An antibody Fv against a RelE/ParE family toxin

The binder, an antibody Fv, covers a surface of mixed charged and nonpolar side chains on a bacterial RelE/ParE family toxin from a type II toxin-antitoxin system. This surface spans the N-terminal strand, the helices that follow, and parts of later strands and the C-terminal helix. All structures and outcomes here come from computation, with nothing measured in an assay.

Target: MWRVVDHPDAAVEYRRLDAREAVAVDNAIAKLALLGPSLPYPHSSAVRSAEKLRELRPRGGRSITRALYRQFGEVFVVGAYGPEAQHDRKGFAKACRDAELRLNQIEE

Starting binder: VH: QVQLQESGPGLVAPSQSLSITCTVSGFSLKLYAVNWVRQPPGKGLEWLGMIDLLGGAAYNSALKSRLSISKDNSKSQVFLKMNSLHTDDTARYYCARETRKGFDYWGQGTTLTVSS VL: DIVLTQSPASLSASVGETVTITCRASGNVGLRLAWYQQKQGKSPQLLVYYVFILADGVPSRFSGSGSGTQYSLKINSLQPEDFGSYYCQHGSFGGSTFGGGTKLEIK

Co-folded model of the target and the binder:
Amino acid sequence: MWRVVDHPDAAVEYRRLDAREAVAVDNAIAKLALLGPSLPYPHSSAVRSAEKLRELRPRGGRSITRALYRQFGEVFVVGAYGPEAQHDRKGFAKACRDAELRLNQIEE
Amino acid sequence: QVQLQESGPGLVAPSQSLSITCTVSGFSLKLYAVNWVRQPPGKGLEWLGMIDLLGGAAYNSALKSRLSISKDNSKSQVFLKMNSLHTDDTARYYCARETRKGFDYWGQGTTLTVSS
Amino acid sequence: DIVLTQSPASLSASVGETVTITCRASGNVGLRLAWYQQKQGKSPQLLVYYVFILADGVPSRFSGSGSGTQYSLKINSLQPEDFGSYYCQHGSFGGSTFGGGTKLEIK
């Protein structure tokens, strides 16, 4: 059984999503909560440029939004929400950097 | 084995201040927000405020001027302070753990009576 | 500043009946709507989250539905243990709100 929480700064980004993208994100997070680390591609993938970071892919990657998250034991923490890379390469890179910095704050 | 337990003074006179402590076990305050909710006798649930995993707090706008929420991660404790008490503040006070699923674990609550 | 309006405020029903409780939001809350059950003298318990998903151990006679600003909790074939109060809730980091509650009493 997996819990999913948002970092406070990610929660701000989530609230800025339009309704369709917010629903898609919530559905993807429900899948993560159900399957945990076993959530397969295309719903989740590793982020090669950021240590210990995974990309949650709403609608199997068809959504323009990504959630960047890391596992902390039985909890997943979303560190940032941002655009998918093919839609906005710079925006995705920024979201990955933001997520890494924010999630490192939680580590001991 | 997740537990939350509230402890407070029970009875307080009007105009004084309330301090309630929520002691948690089975999870880390570094990973979960904690919310405070109260319930006056025979009435519904009223959200008071919360503290996020980084120690940032937010409050019910109607009560914000009288509320303060803080925590000590090393002691596994969250603190609720409310100033300038009235008899209308008589209620059962709960702390609850927050996830994206909602408030999945609640303490049993502690009763505050504000009376002369 | 989302406000949740529950109706009815109270409801009397017999064992075996089906009841529906509604929760109207002042703005779009998406999937971030939960339902809590509170039995007399007990803490609230999470019943439904993400509008539709039953919390662990909740019987299948409970179901949630809705979207946008209109949400419902349906209880099929009421059992004696279902009497109590029900609250809808919307919340995310930085704020939460509860509906006014619905008291479900035995007729």

Numbering is sequential along each chain. Binder residues are marked VH or VL, and unmarked residues are the target's. Each trial edits the reference, the best design so far, beginning with the starting binder.

Trial 1. VH Asp104, in CDR-H3, forms a salt bridge with Arg3. What is the predicted binding verdict on VH Asp104Ser?

Result: Unfavorable, with weaker binding predicted. Serine makes no lasting contact with the target, and losing the charge pair is the likely cost.

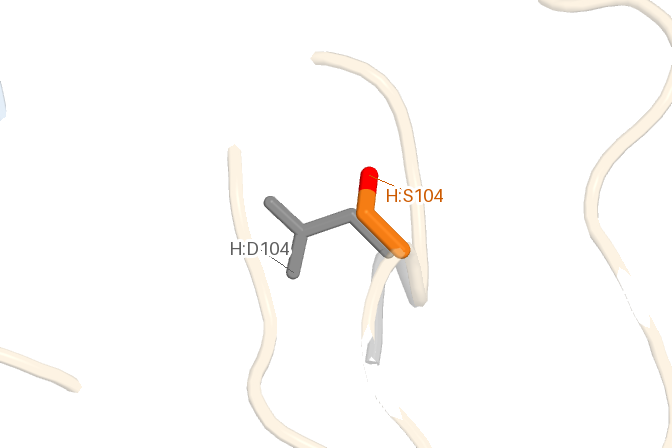
VH Asp104Ser, with the old binder overlaid on the new pose and no target residue near enough to draw; close-ups show old side chains gray, new ones orange and target residues blue. The close-ups each come from a single predicted structure, whose polar contacts are dashed; only those that persist from model to model count as bonds in the text.

Trial 2. VH Tyr105, in CDR-H3, grazes Arg3. Does VH Tyr105Glu gain or lose predicted affinity?

Result: It loses predicted affinity. Glutamate forms no steady pairing with Arg3, despite its opposite charge. The ring may help support the loop.

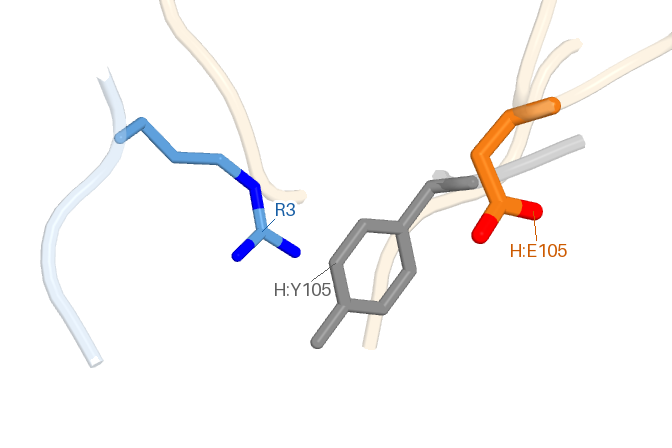
VH Tyr105Glu, shown with Arg3.

Trial 3. VH Leu31, in CDR-H1, rests against Phe72, while VL Asn28, in CDR-L1, brushes Ala19. Would VH Leu31Arg/VL Asn28Leu change predicted binding?

Result: Yes, it is predicted to be far weaker. The complex cannot be placed reliably, so its contacts are unknown. A charge may suit the nonpolar patch at Phe72 poorly, but either edit could be responsible.

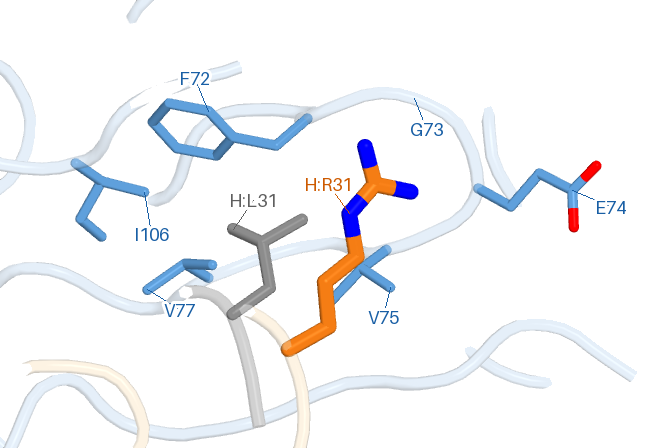
VH Leu31Arg, with target residues including Phe72, Val75, Val77 and Ile106.

Trial 4. VH Thr99, in CDR-H3, lies against Arg3 and Val5, and VL Gly30, in CDR-L1, has no lasting target contact. Does VH Thr99Val/VL Gly30Pro hurt predicted binding?

Result: No, it is predicted to help, and this becomes the reference. Valine keeps threonine's contacts, with a methyl replacing the hydroxyl, and proline reaches Ala22. Better nonpolar contact or a stiffer CDR-L1 could contribute, though the edits cannot be separated.

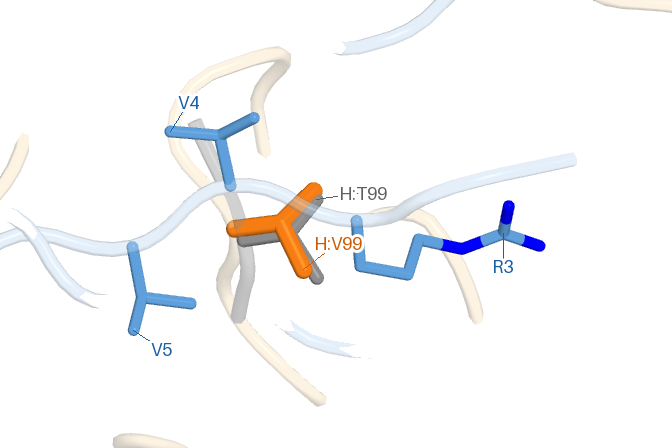
VH Thr99Val, with Arg3, Val4 and Val5.

Trial 5. VL Gly95, in CDR-L3, has no regular partner on the target. Is predicted binding better after VL Gly95Ser?

Result: Better, yes, and the edit is carried forward. Serine has no partner either, but VL Ser92 now meets Arg15 and VH Leu31 meets Val75. VH Lys101 is no longer near the like-charged Arg3, while VL Tyr50 leaves Ala30. The benefit seems indirect, perhaps through loop shape.

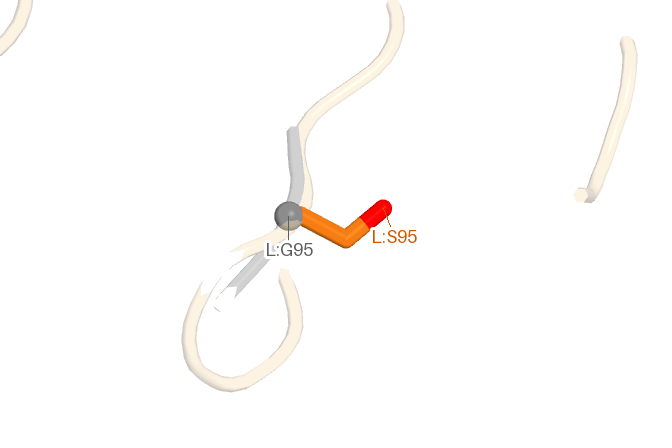
VL Gly95Ser, with no target residue near enough to draw.

Trial 6. VH Tyr32, in CDR-H1, sits against Arg3, Val5 and Val75. Does VH Tyr32Trp raise, lower or preserve predicted binding?

Result: It lowers predicted binding sharply. Tryptophan touches the same residues, but the surroundings shift. Some contacts appear, including VH Leu31 with Ile106, while VH Leu31 leaves Val75, VH Val99 leaves Val5, and VH Arg100 loses its backbone hydrogen bond to Val4. The larger ring may crowd the site.

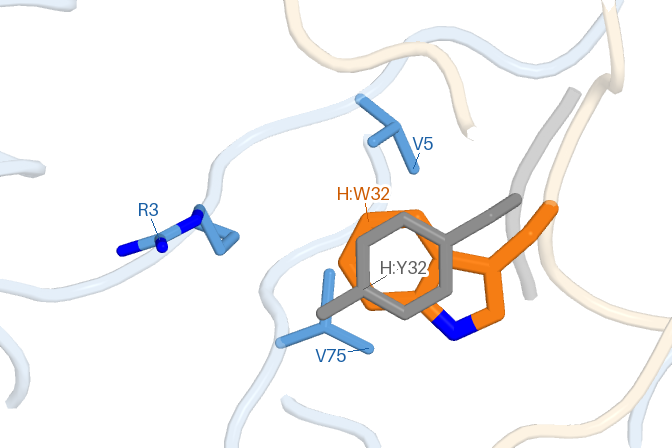
VH Tyr32Trp, with Arg3, Val5 and Val75.

Trial 7. VH Tyr32 again contacts Arg3, Val5 and Val75, and VL Asp56, in CDR-L2, grazes Met1. What is the predicted verdict on VH Tyr32His/VL Asp56Asn?

Result: Unfavorable, with much weaker binding predicted. Histidine only skims tyrosine's partners, asparagine still grazes Met1, and VL Leu31 gains contact with Val23. These changes do not clearly explain so large a drop.

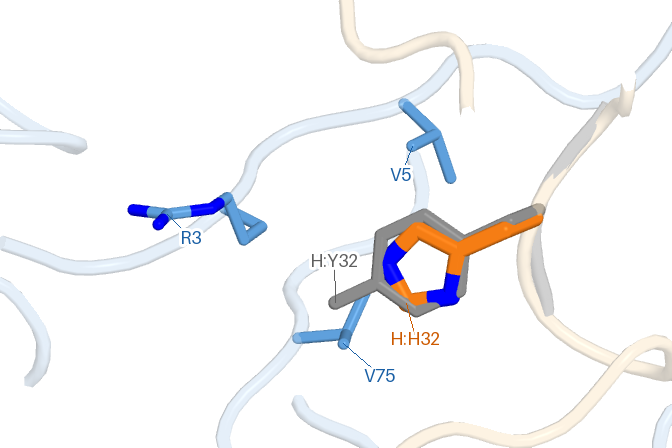
VH Tyr32His, with Arg3, Val5 and Val75.

Trial 8. VH Ala58, in CDR-H2, has no steady hold on the target, and VH Lys101, in CDR-H3, brushes Ala33. Does VH Ala58His/VH Lys101Gly gain or lose predicted affinity?

Result: It gains predicted affinity and becomes the reference. Neither new residue engages the target, but VL Asp56 now forms a salt bridge with Arg3, VL Tyr49 meets Met1, and VL Leu31 meets Asp26. Removing a positive charge may ease the approach to Arg3, though neither edit is isolated. The contacts lost in trial 6 disappear here too, so their loss alone cannot explain that result.

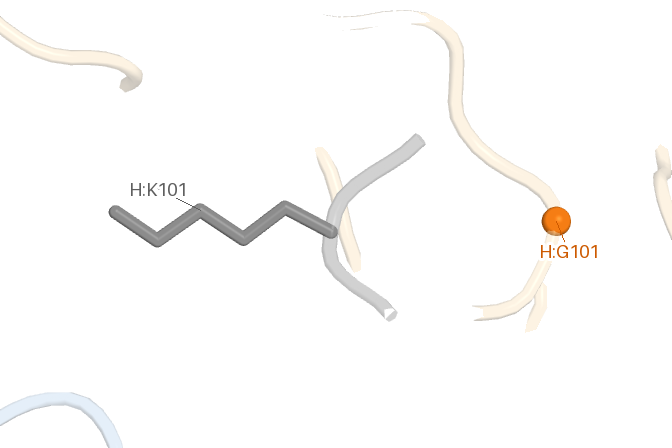
VH Lys101Gly, with the old binder overlaid on the new pose and no target residue near enough to draw.

Trial 9. VL Leu31, in CDR-L1, contacts Val23 and Asp26, and VL Tyr50, in CDR-L2, covers Ile29 and Ala30. Would VL Leu31Thr/VL Tyr50Leu change predicted binding?

Result: No, predicted binding is essentially the same, so the reference stays. Threonine keeps the old contacts, adds Ala22, and hydrogen-bonds to Tyr14 and Asp26. The new leucine touches Asp26 instead of Ile29 and Ala30. Polar gains may offset lost nonpolar contact.

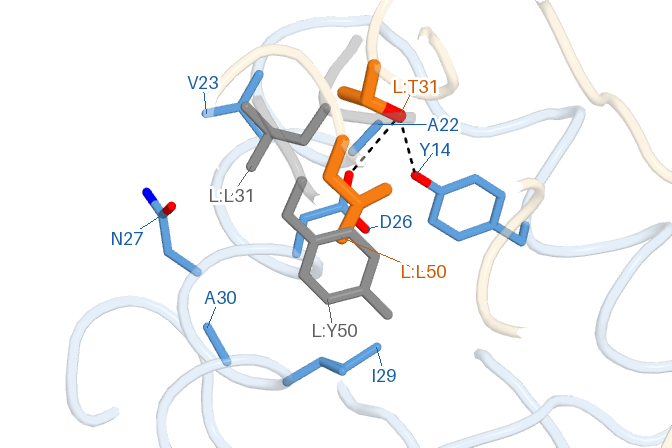
VL Leu31Thr/VL Tyr50Leu, with target residues including Tyr14, Val23, Asp26, Ile29 and Ala30.

Trial 10. VH Val99 touches Arg3, while VL Arg32, in CDR-L1, lies against Tyr14 and forms a salt bridge with Asp6. Does VH Val99Pro/VL Arg32Lys hurt predicted binding?

Result: No, it is predicted to be neutral and is not kept. Proline still touches Arg3. Lysine stays against Tyr14, hydrogen-bonds to it and pairs with Asp26, so one salt bridge plausibly replaces another.

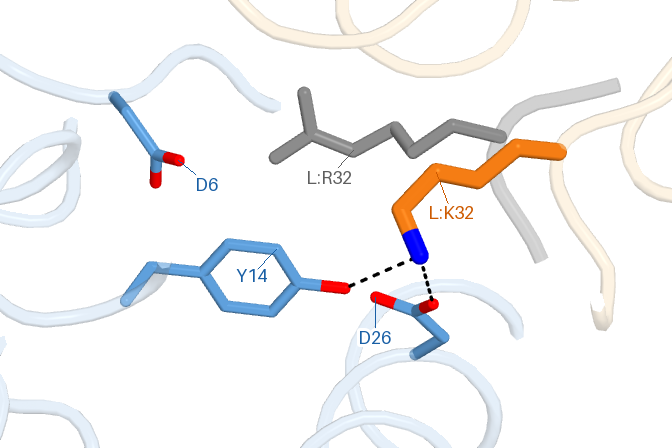
VL Arg32Lys, with Asp6, Tyr14 and Asp26.

Trial 11. VH Tyr32 still rests on Arg3, Val5 and Val75. Is predicted binding better after VH Tyr32His alone?

Result: No better; predicted binding is unchanged and tyrosine stays. Histidine touches these residues only lightly, suggesting that close contact is dispensable here. The reference has changed since trial 7, so this does not pin that drop on VL Asp56Asn.

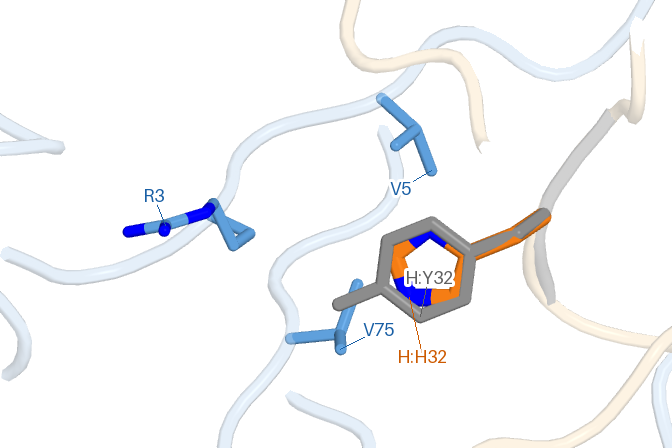
VH Tyr32His, with Arg3, Val5 and Val75.

Trial 12. VL Pro30 lies against Ala22. Does VL Pro30Phe raise, lower or preserve predicted binding?

Result: It preserves predicted binding, and proline stays. Phenylalanine reaches Ala19 and Val23 instead, apparently trading one small nonpolar patch for another.

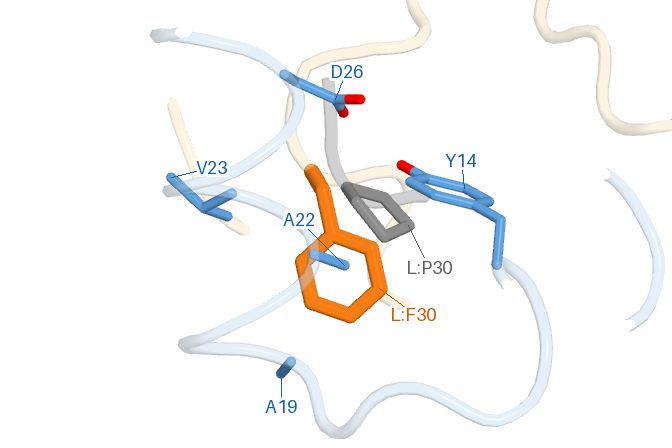
VL Pro30Phe, with target residues including Ala19, Ala22 and Val23.

Trial 13. In CDR-H2, VH Asp52 touches Pro8, and VH Leu53 contacts Pro8 and Ile106. What is the predicted verdict on VH Asp52Tyr/VH Leu53Met?

Result: Unfavorable, with far weaker binding predicted. Tyrosine still touches Pro8, but methionine shifts to Val5, and neighboring VH Leu54 also leaves Pro8. Together the edits probably spoil a close nonpolar fit.

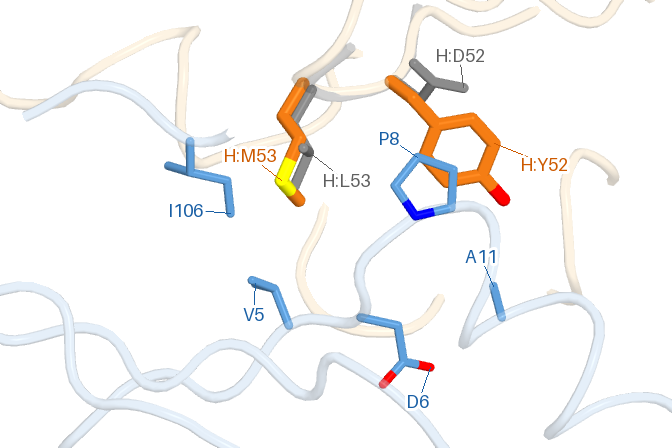
VH Asp52Tyr/VH Leu53Met, with target residues including Val5, Pro8 and Ile106.

Trial 14. Framework residue VL Tyr49 and VL Asp56 both touch Met1, and the aspartate pairs with Arg3. Does VL Tyr49Met/VL Asp56Tyr gain or lose predicted affinity?

Result: Neither; predicted affinity is conserved and the reference stands. Both positions lose their hold on the target, while VH Leu31 regains Val75. These contacts, salt bridge included, seem to add little.

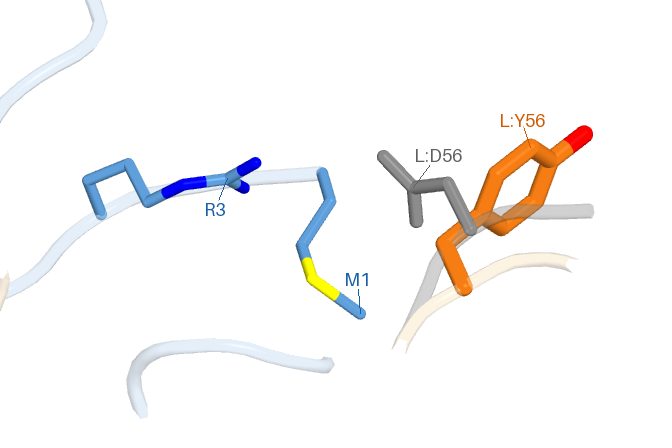
VL Asp56Tyr, with Met1 and Arg3.

Trial 15. The ring of VH Tyr32 meets Arg3, Val5 and Val75. Would VH Tyr32Met change predicted binding?

Result: No, the prediction hardly moves, and tyrosine is retained. Methionine keeps only Arg3, and the VL Asp56 salt bridge disappears. A ring appears unnecessary in this reference.

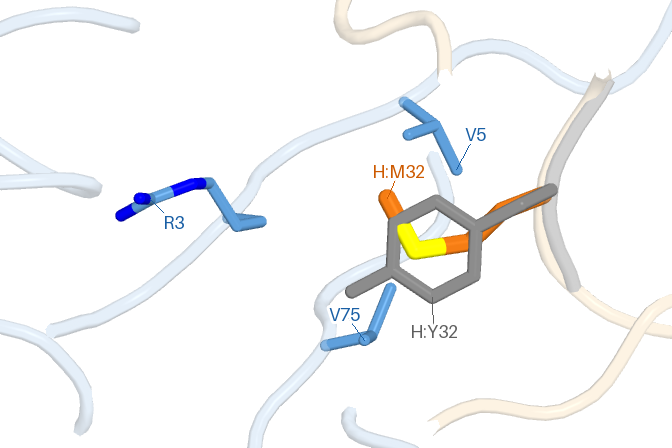
VH Tyr32Met, with Arg3, Val5 and Val75.

Trial 16. VH Lys30, in CDR-H1, hydrogen-bonds to the backbone of Glu108, and VL Phe52, in CDR-L2, grazes Asn27. Does VH Lys30Glu/VL Phe52Val hurt predicted binding?

Result: Yes, predicted binding suffers. Glutamate loses the hydrogen bond and sits near Glu107, valine has no lasting contact, and VL Tyr49 leaves Met1. Repulsion from the acidic C-terminus is plausible, although the VL edit may contribute.

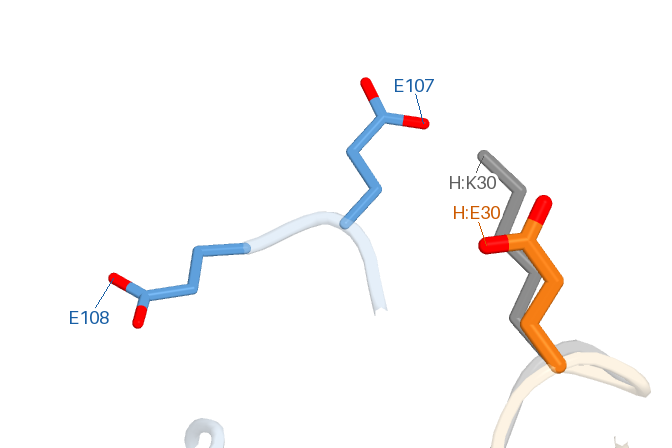
VH Lys30Glu, with Glu107 and Glu108.

Trial 17. VH Tyr32 contacts Arg3, Val5 and Val75, while VH Tyr105 skims Arg3. Is predicted binding better after VH Tyr32Phe/VH Tyr105Phe?

Result: No better; predicted binding is unchanged and the reference stays. Both rings keep their contacts, so neither hydroxyl seems important.

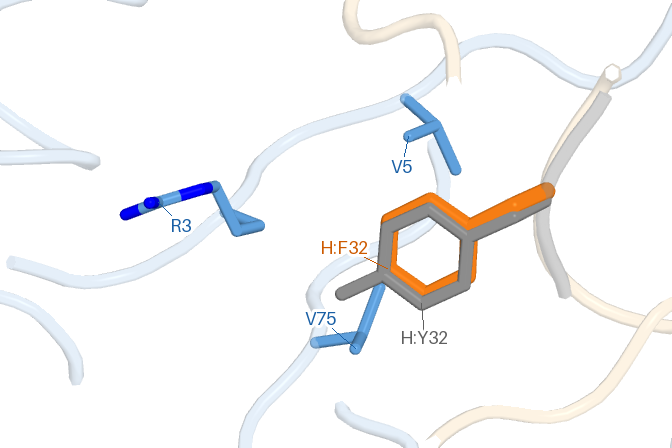
VH Tyr32Phe, with Arg3, Val5 and Val75.

The best design overall comes from trial 8 and carries VH Ala58His/VH Thr99Val/VH Lys101Gly/VL Gly30Pro/VL Gly95Ser. It is predicted to bind far better than the starting binder, with a confidently modelled interface.

Final binder: VH: QVQLQESGPGLVAPSQSLSITCTVSGFSLKLYAVNWVRQPPGKGLEWLGMIDLLGGAHYNSALKSRLSISKDNSKSQVFLKMNSLHTDDTARYYCAREVRGGFDYWGQGTTLTVSS VL: DIVLTQSPASLSASVGETVTITCRASGNVPLRLAWYQQKQGKSPQLLVYYVFILADGVPSRFSGSGSGTQYSLKINSLQPEDFGSYYCQHGSFGSSTFGGGTKLEIK

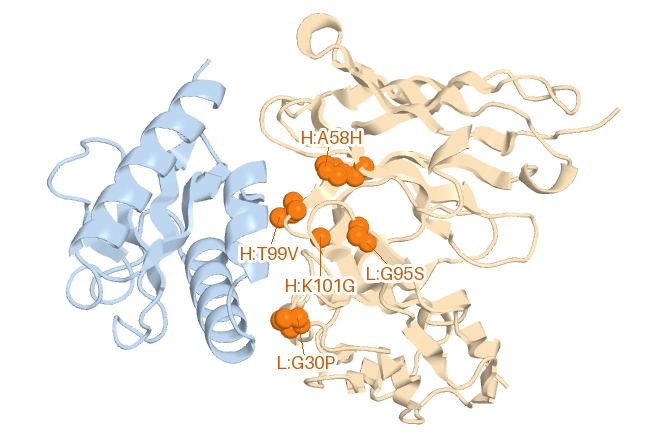
The final complex, with the target pale blue, the binder pale orange and side chains that differ from the start as orange spheres.

The predictions favor charges matched to the target: an acid at VH 104 for Arg3, arginine or lysine at VL 32 near Asp6 and Asp26, and probably lysine at VH 30 beside the acidic C-terminus. VH Arg100, never edited, sits centrally, pairing with Asp6 and Asp26 and hydrogen-bonding to Tyr81.

They also favor keeping VH Asp52, VH Leu53 and VH Leu54 around Pro8, VH Leu31 on Phe72, and a ring at VH 105. Nonpolar residues suit VH 99 and VL 30, while serine at VL 95 and the pairing of VH His58 with VH Gly101 seem to help indirectly. VH 32 accepts several side chains no larger than tyrosine. The changes to avoid are tryptophan there, serine at VH 104 and glutamate at VH 105, and, on evidence from paired edits only, arginine at VH 31, glutamate at VH 30 and reshaping VH 52 and VH 53 together.